The target is a bacterial (S)-ureidoglycine aminohydrolase cupin domain-containing protein.

Target sequence: MSKIIVTKLTEKEITDRKIKSWPIWSKEISRFSWTYDSDEECQILEGEFRVETAEGIFEVKAGDFVVFKKGLECVWDITKPVRKHYNFPE

Starting nanobody, numbered sequentially along the chain: QVQLVESGGALVQPGGSLRLSCAASGFTYEVYLMSWYRQAPGKEREWVAAILAEGDYVSYEDSVKGRFTISRDDARNTVYLQMNSLKPEDTAVYYCARRTLEDDTIEKYWGQGTQVTVSS

Computed backbone of the complex, before any changes:
Amino acid sequence: MSKIIVTKLTEKEITDRKIKSWPIWSKEISRFSWTYDSDEECQILEGEFRVETAEGIFEVKAGDFVVFKKGLECVWDITKPVRKHYNFPE
Amino acid sequence: QVQLVESGGALVQPGGSLRLSCAASGFTYEVYLMSWYRQAPGKEREWVAAILAEGDYVSYEDSVKGRFTISRDDARNTVYLQMNSLKPEDTAVYYCARRTLEDDTIEKYWGQGTQVTVSS
């Protein structure tokens, strides 16, 4: 099973789940390695990036809801500055 | 025609457990998002839990984490909510909602609800 899920939530689901109260993270155009020590949920507000993994390359853009599962090793390749809500669901 | 039927609501004492079911019919697509919501008297309906069929990814509202478990049984076209360590504040009518990931309208597919009452 893939350790990254890229999908979309409706605006009503985003509101009902109170995702807009999650903290915000921003990052400029850049490329960096990352390893996920825990699951992270993200609602992408702005930007575009690729996530390069052992399973393939995943394209992510504004509007996407992304789950990064614990143990994912990847490279982020940001091509447009990113702003996102994030949460560690445990 | 799409129908969702919730069942399993009952009166239980604090600390008790219940398992709610949401049986679905009329759906023809396999990839879905299913959510449980609840509505207490005089309050707005609030989200409780969701399951995204892709990857069996589950999410919970903070107040129910560790106590509630959402799961699915595709053979029965049914989604469950196992509720443990129930508290009086869990008293509500519980509703399920289901959509395909191609459908933007979550309210289109709602069940009638099932009453859960937690009282000594």
């Amino acid at each position: 099973m893939s350790k990254i899920i890229v999908t979309k939530l409706t605006e009503k689901e985003i509101t009902d789940r109170k995702i807009k109260s999650w903290p915000i993270w921003s990052k400029e155009i850049s490329r960096f390695s990352w390893t996920y020590d825990s699951d992270e949920e993200c609602q992408i507000l702005e930007g575009e990036f690729r996530v390069e993994t052992a399973e393939g390359i995943f394209e992510v853009k504004a509007g996407d809801f992304v789950v990064f599962k614990k143990g994912l090793e990847c490279v982020w390749d940001i091509t447009k500055p990113v702003r996102k809500h994030y949460n560690f669901p445990e | 025609q799409v129908q969702l039927v919730e069942s399993g609501g009952a009166l239980v004492q604090p600390g008790g457990s219940l398992r709610l079911s949401c049986a679905a019919s009329g759906f023809t697509y396999e990839v879905y998002l299913m959510s449980w919501y609840r509505q207490a008297p005089g309050k707005e309906r609030e989200w409780v839990a969701a399951i995204l069929a892709e990857g069996d990814y589950v999410s919970y509202e903070d107040s129910v984490k560790g106590r509630f478990t959402i799961s699915r049984d595709d053979a029965r076209n049914t989604v469950y909510l196992q509720m443990n360590s129930l508290k009086p504040e869990d008293t509500a009518v519980y509703y399920c909602a289901r959509r395909t990931l191609e459908d933007d309208t979550i309210e289109k597919y709602w069940g009638q609800g099932t009453q859960v009452t937690v009282s000594s």

All structures and outcomes here are computed predictions, and none has been checked by experiment.

## Variant 1: Leu33Lys

Q: What does Leu33Lys do in the binder's CDR1?

A: Predicted binding is greatly reduced. Leu33 rests against target Glu13, so lysine might seem a natural partner, yet the variant has no reliable pose. The charge may be hard to accommodate so near target Arg17. The starting design remains the parent.

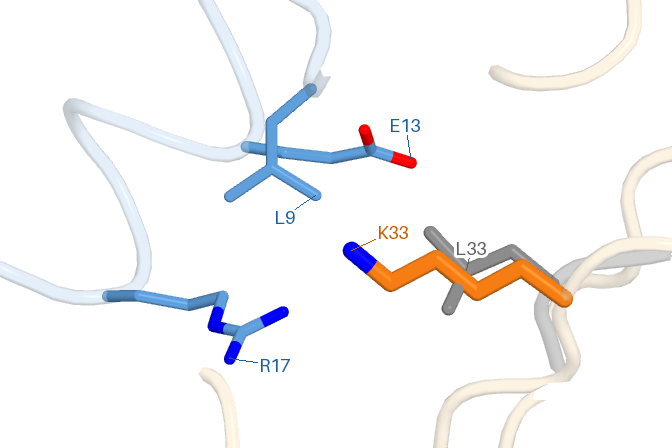
Leu33Lys overlaid on the parent's pose, with the old side chain gray, the new one orange, and target Leu9, Glu13 and Arg17 blue. Each close-up shows one of several predicted models, with close polar atoms joined by dashes; only those that persist from model to model count as bonds in the text.

## Variant 2: Glu54Asp and Arg99Asn

Q: What follows from Glu54Asp in CDR2 together with Arg99Asn in CDR3?

A: Predicted affinity falls sharply, and no dependable complex emerges. Binder Glu54 only grazes target Ile5, whereas Arg99 lies against target Thr10 and Glu13 and forms a salt bridge with the latter. Short, neutral asparagine cannot replace that bridge, making it the likelier cause, though neither change is isolated.

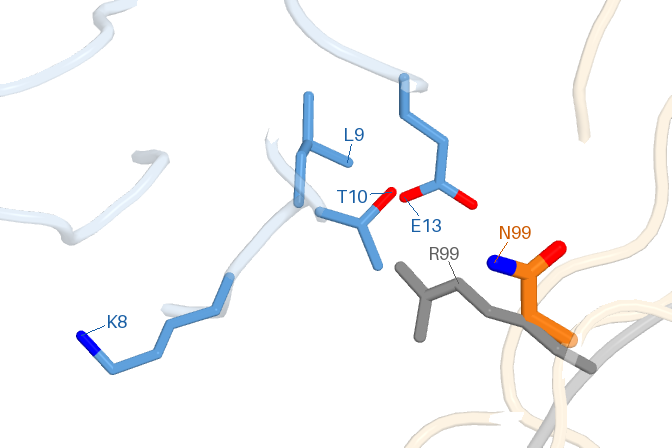
Arg99Asn on the parent's pose, beside target Lys8, Thr10 and Glu13.

## Variant 3: Gly55Asp

Q: How does the binder respond to Gly55Asp in CDR2?

A: Predicted binding is improved, and this variant becomes the parent. Glycine only brushes target Met1 and Lys69, while aspartate settles against target Ile5. Elsewhere, binder Lys108 gains a salt bridge to target Glu13, as binder Ile106 and Glu107 lose their packing against target Glu13 and Lys12, respectively. Aspartate may steady the loop, and its charge may suit nearby target Lys69.

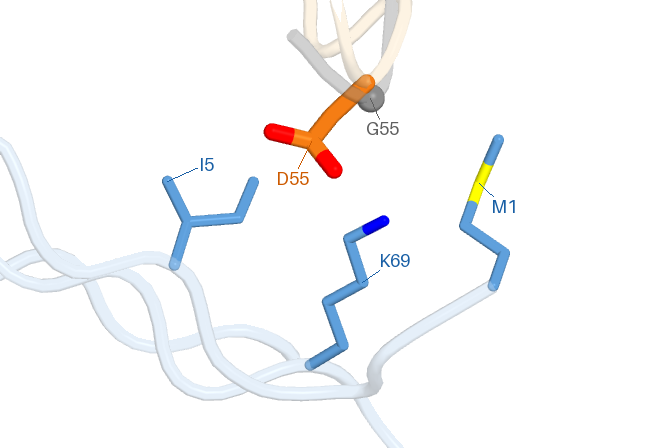
Gly55Asp with target Met1, Ile5 and Lys69.

## Variant 4: Asp103Gly

Q: What is the effect of Asp103Gly in CDR3?

A: The change is expected to reduce affinity greatly, and the binder's placement becomes uncertain. Asp103 has no lasting contact with the target, so contacts do not explain this. Glycine may make the loop too flexible.

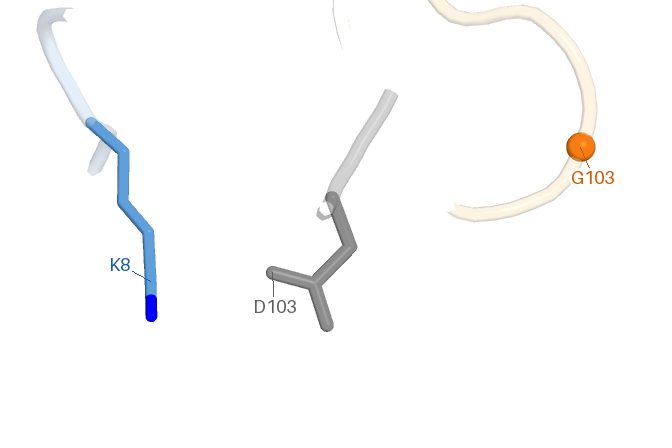
Asp103Gly on the parent's pose, near target Lys8.

## Variant 5: Tyr57Phe and Leu101Met

Q: How do Tyr57Phe in CDR2 and Leu101Met in CDR3 fare together?

A: Predicted affinity falls steeply, leaving no trustworthy pose. Binder Tyr57 sits against target Ile5, Glu41 and Val67 and hydrogen-bonds to Glu41, while Leu101 only skims target Thr7 and Lys8. Phenylalanine keeps the ring but lacks the hydroxyl for that bond. This is a plausible cause, although methionine may contribute.

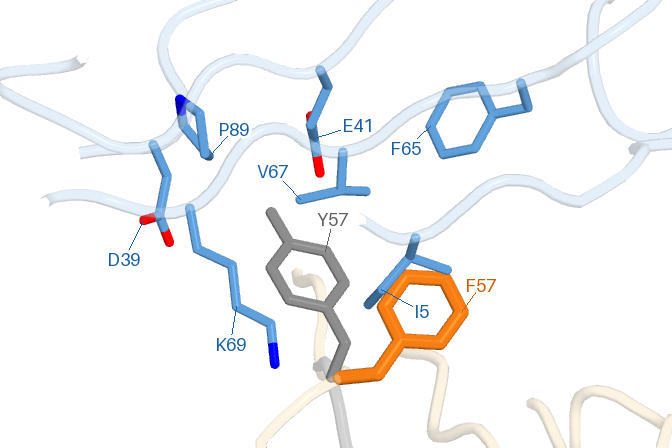
Tyr57Phe on the parent's pose, among target Ile5, Glu41 and Val67.

## Variant 6: Asp55Ala and Arg99His

Q: What happens when Asp55Ala in CDR2 accompanies Arg99His in CDR3?

A: Predicted binding is much reduced, with no convincing complex. In this parent, Arg99 hydrogen-bonds to the backbone of target Lys8 as well as bridging to target Glu13. Histidine, shorter and mostly neutral, probably cannot do both. Alanine also trims the side chain that meets target Ile5, so either change could be responsible.

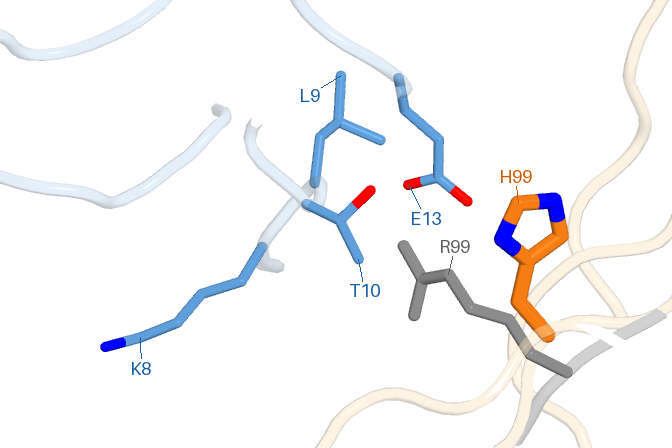
Arg99His on the parent's pose, with target Lys8, Thr10 and Glu13.

## Variant 7: Leu33Ile

Q: What does the isomer swap Leu33Ile do in CDR1?

A: A large fall in predicted affinity follows, and the pose becomes unreliable. In this parent Leu33 makes only glancing contact with target Leu9 and Glu13, too little to explain the result. Isoleucine branches closer to the backbone and may disturb neighbouring binder side chains.

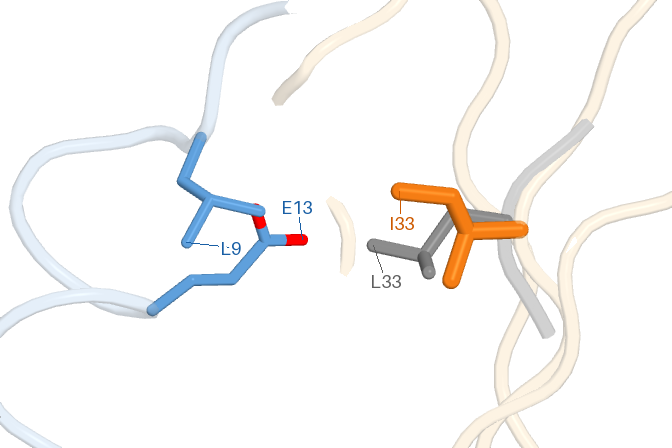
Leu33Ile on the parent's pose, facing target Leu9 and Glu13.

## Variant 8: Asp55Met and Ser59Tyr

Q: What comes of pairing Asp55Met with Ser59Tyr in CDR2?

A: The pair is expected to reduce affinity severely, and the binder cannot be placed with confidence. Its small Ser59 hydrogen-bonds to target Arg17 and Glu41, where a tyrosine ring may not fit. Methionine also removes the negative charge beside target Ile5, and the effects cannot be separated.

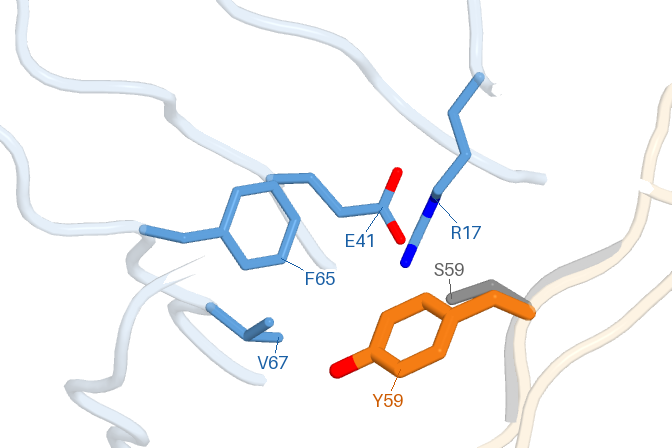
Ser59Tyr on the parent's pose, amid target Arg17, Glu41, Phe65 and Val67.

## Variant 9: Leu33Gly

Q: How does Leu33Gly in CDR1 compare with the parent?

A: Predicted binding is strongly reduced, without a settled pose. Glycine removes the side chain that lightly meets target Leu9 and Glu13. With lysine and isoleucine also disfavored, leucine's particular shape may be supporting the binder's own contact surface.

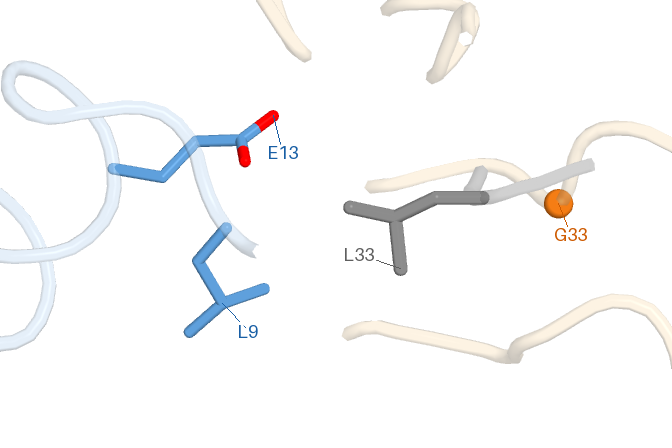
Leu33Gly on the parent's pose, opposite target Leu9 and Glu13.

## Variant 10: Leu33Asp and Arg99Met

Q: What if Leu33Asp in CDR1 is combined with Arg99Met in CDR3?

A: Predicted affinity falls far below the parent's, and no credible pose remains. Methionine could mimic arginine's packing against target Thr10, but not its salt bridge to target Glu13. Aspartate meanwhile puts a negative charge near that same glutamate. Both changes may do harm.

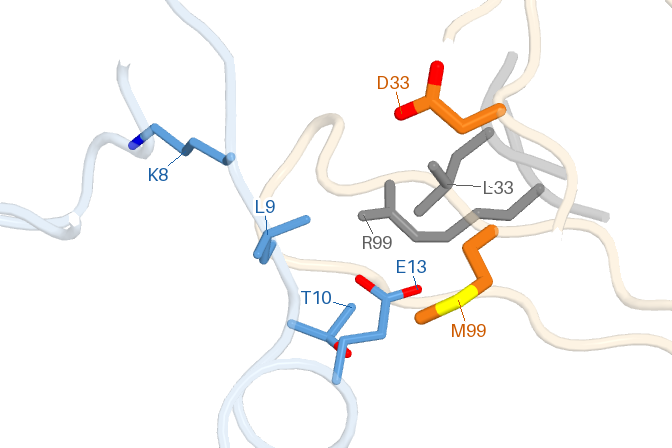
Arg99Met and Leu33Asp on the parent's pose, with target Lys8, Leu9, Thr10 and Glu13.

## Variant 11: Asp55Phe and Leu101Thr

Q: Where do Asp55Phe in CDR2 and Leu101Thr in CDR3 lead?

A: They greatly reduce predicted binding and leave the complex uncertain. Phenylalanine might seem suited to target Ile5, but it is bulkier than aspartate and uncharged. Threonine replaces a leucine that only just reaches target Thr7 and Lys8, and could alter the loop's shape. Neither can be singled out.

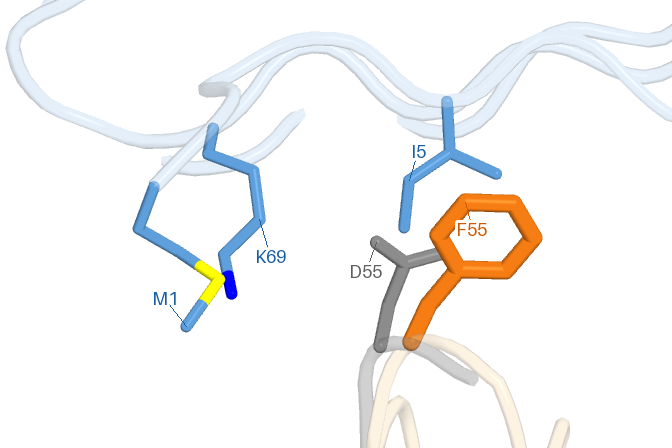
Asp55Phe beside target Met1, Ile5 and Lys69.

## Variant 12: Tyr57Thr

Q: What results from Tyr57Thr in CDR2?

A: Predicted affinity falls heavily, with no reliable pose. Threonine has a hydroxyl, but is probably too short to bring it to target Glu41 or to cover target Ile5 and Val67 as the tyrosine ring does.

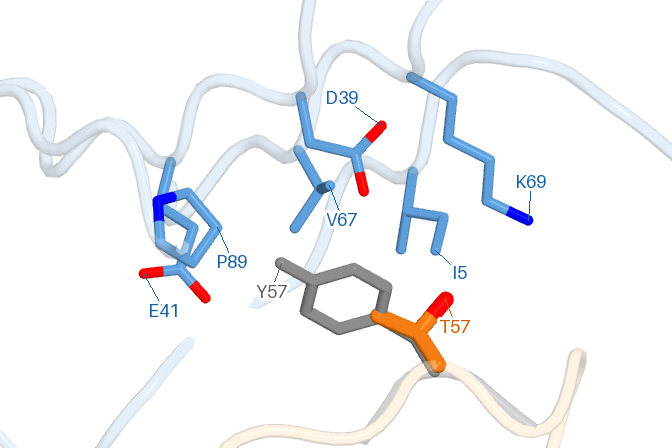
Tyr57Thr on the parent's pose, near target Ile5, Glu41 and Val67.

## Variant 13: Ser59Arg

Q: How does Ser59Arg in CDR2 affect the binder?

A: Predicted binding is sharply reduced, and the placement is doubtful. Arginine could in principle pair with target Glu41, but serine also bonds to target Arg17, which would repel it. This spot appears to suit a small, neutral group that can both donate and accept hydrogen bonds.

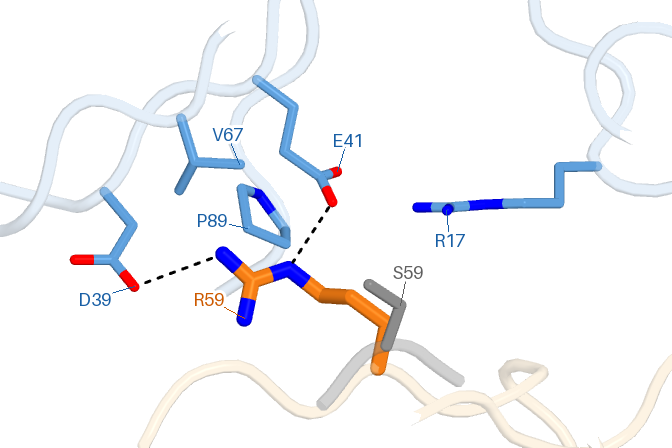
Ser59Arg with target Arg17, Asp39 and Glu41.

## Variant 14: Ile106Ser and Lys108Arg

Q: What do Ile106Ser and Lys108Arg do together in CDR3?

A: Predicted affinity rises, and both changes join Gly55Asp in the new parent. Binder Lys108 lies against target Glu13 and forms a salt bridge with it, whereas Arg108 bridges to target Asp16. Ser106 lightly touches target Thr10, where Ile106 had no stable contact. Arginine's reach may spread the charge pairing along the target helix, and serine may suit an exposed position, but neither change can be credited alone.

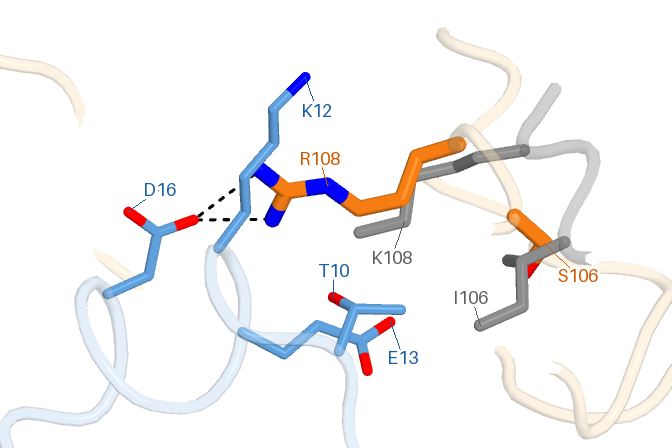
Lys108Arg and Ile106Ser beside target Thr10, Lys12, Glu13 and Asp16.

## Variant 15: Arg99Glu

Q: What is the outcome of Arg99Glu in CDR3?

A: It is expected to reduce affinity drastically, and no dependable pose is found. Glutamate would face target Glu13 with a like charge, and its side chain cannot donate a hydrogen bond to the backbone of target Lys8. This single change supports the importance of Arg99 suggested by the earlier pairs.

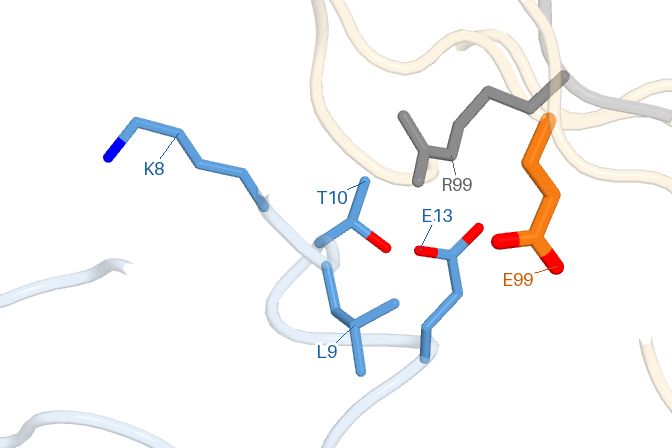
Arg99Glu on the parent's pose, facing target Lys8, Thr10 and Glu13.

## Variant 16: Tyr57Phe and Ser59Asp

Q: How does the binder fare with Tyr57Phe and Ser59Asp in CDR2?

A: Predicted binding is greatly reduced, and the pose is uncertain. Both parent residues hydrogen-bond to target Glu41. Phenylalanine cannot, and aspartate may repel Glu41 even while attracting target Arg17. Their separate contributions are unknown.

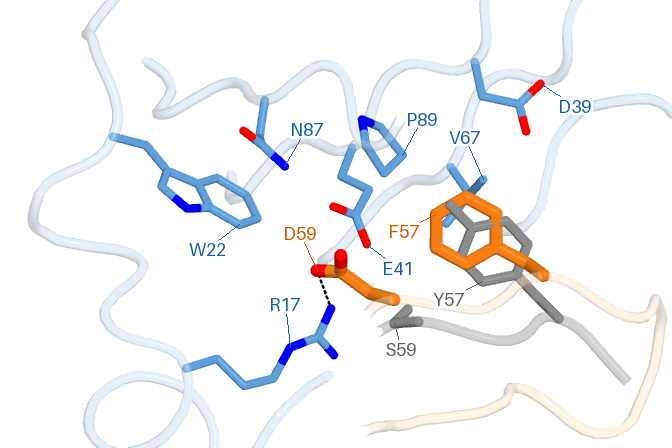
Tyr57Phe and Ser59Asp among target Arg17, Glu41 and Val67.

## Variant 17: Asp55Asn

Q: What happens with Asp55Asn in CDR2?

A: Predicted affinity falls a long way. Asparagine still rests against target Ile5, but the binder shifts position. The two side chains are similar in size, so aspartate's charge probably matters beyond its packing. That also fits the poorer results with glycine and, in paired changes, alanine, methionine and phenylalanine.

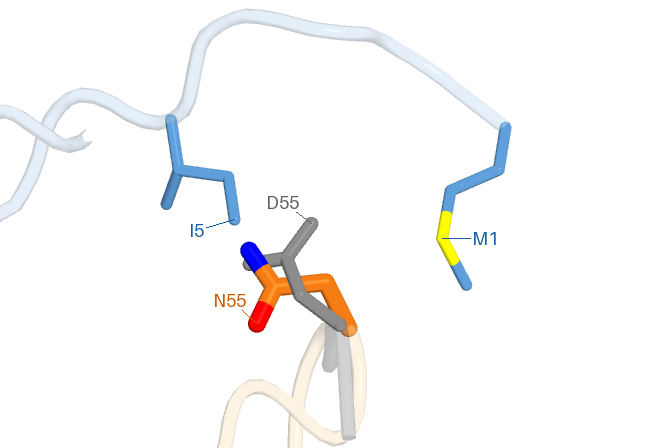
Asp55Asn next to target Met1 and Ile5.

## Variant 18: Tyr32Phe and Leu33Lys

Q: What do Tyr32Phe and Leu33Lys bring to CDR1?

A: Predicted binding is much reduced, with no convincing placement. Binder Tyr32 hydrogen-bonds to target Thr7, presumably through the hydroxyl that phenylalanine lacks. However, Leu33Lys, beside target Leu9 and Glu13, is strongly disfavored on its own in the starting design, so the cost of Tyr32Phe is unclear.

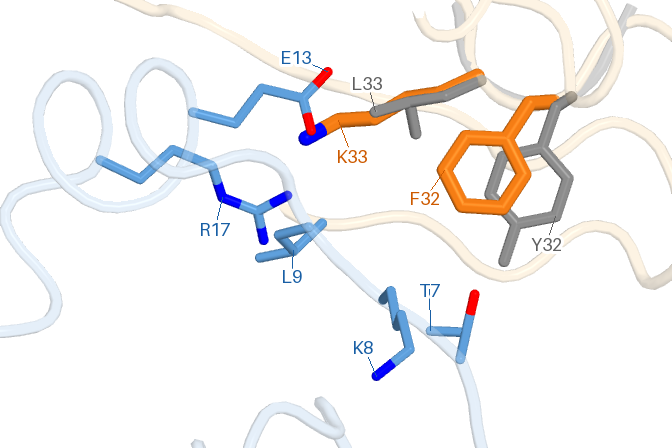
Leu33Lys and Tyr32Phe on the parent's pose, with target Thr7, Leu9 and Glu13.

## The resulting design

The best design is variant 14, carrying Gly55Asp, Ile106Ser and Lys108Arg. Its predicted binding is greatly improved over the start, and its interface is modelled with confidence.

Final sequence: QVQLVESGGALVQPGGSLRLSCAASGFTYEVYLMSWYRQAPGKEREWVAAILAEDDYVSYEDSVKGRFTISRDDARNTVYLQMNSLKPEDTAVYYCARRTLEDDTSERYWGQGTQVTVSS

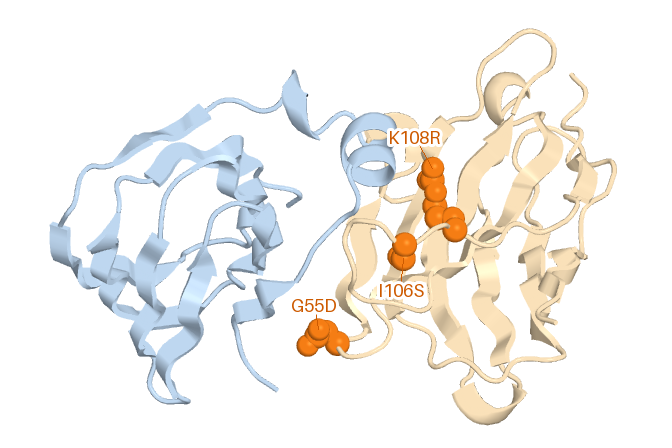
The whole final complex, with the target pale blue, the binder pale orange and the side chains that differ from the start as orange spheres.

## What this target wants from a binder

The predictions favor positive CDR3 side chains facing the acidic residues of the target's helix. Binder Arg99 pairs with target Glu13 while also engaging target Thr10 and the Lys8 backbone, and binder Arg108, introduced alongside Ser106, pairs with target Asp16.

In CDR2, they favor a negatively charged Asp55 beside target Ile5, a Tyr57 that covers target Ile5 and Val67 and bonds to target Glu41, and a small, polar Ser59 linking target Arg17 and Glu41.

Binder Tyr32 and Asp104 add contacts with target Thr7 and Lys8, respectively. Framework Tyr37, Trp47 and Lys65 meet target Asp16, Arg17 and the Pro89 backbone, in that order. No variant isolates these contributions.

The predictions argue against replacing binder Arg99, neutralizing Asp55, shortening Tyr57 or putting a large or charged residue at position 59. Removing the Tyr57 hydroxyl also looks risky, though it is tried only in pairs. They favor keeping Leu33 and Asp103 too: a binder residue with little target contact is not necessarily free to change.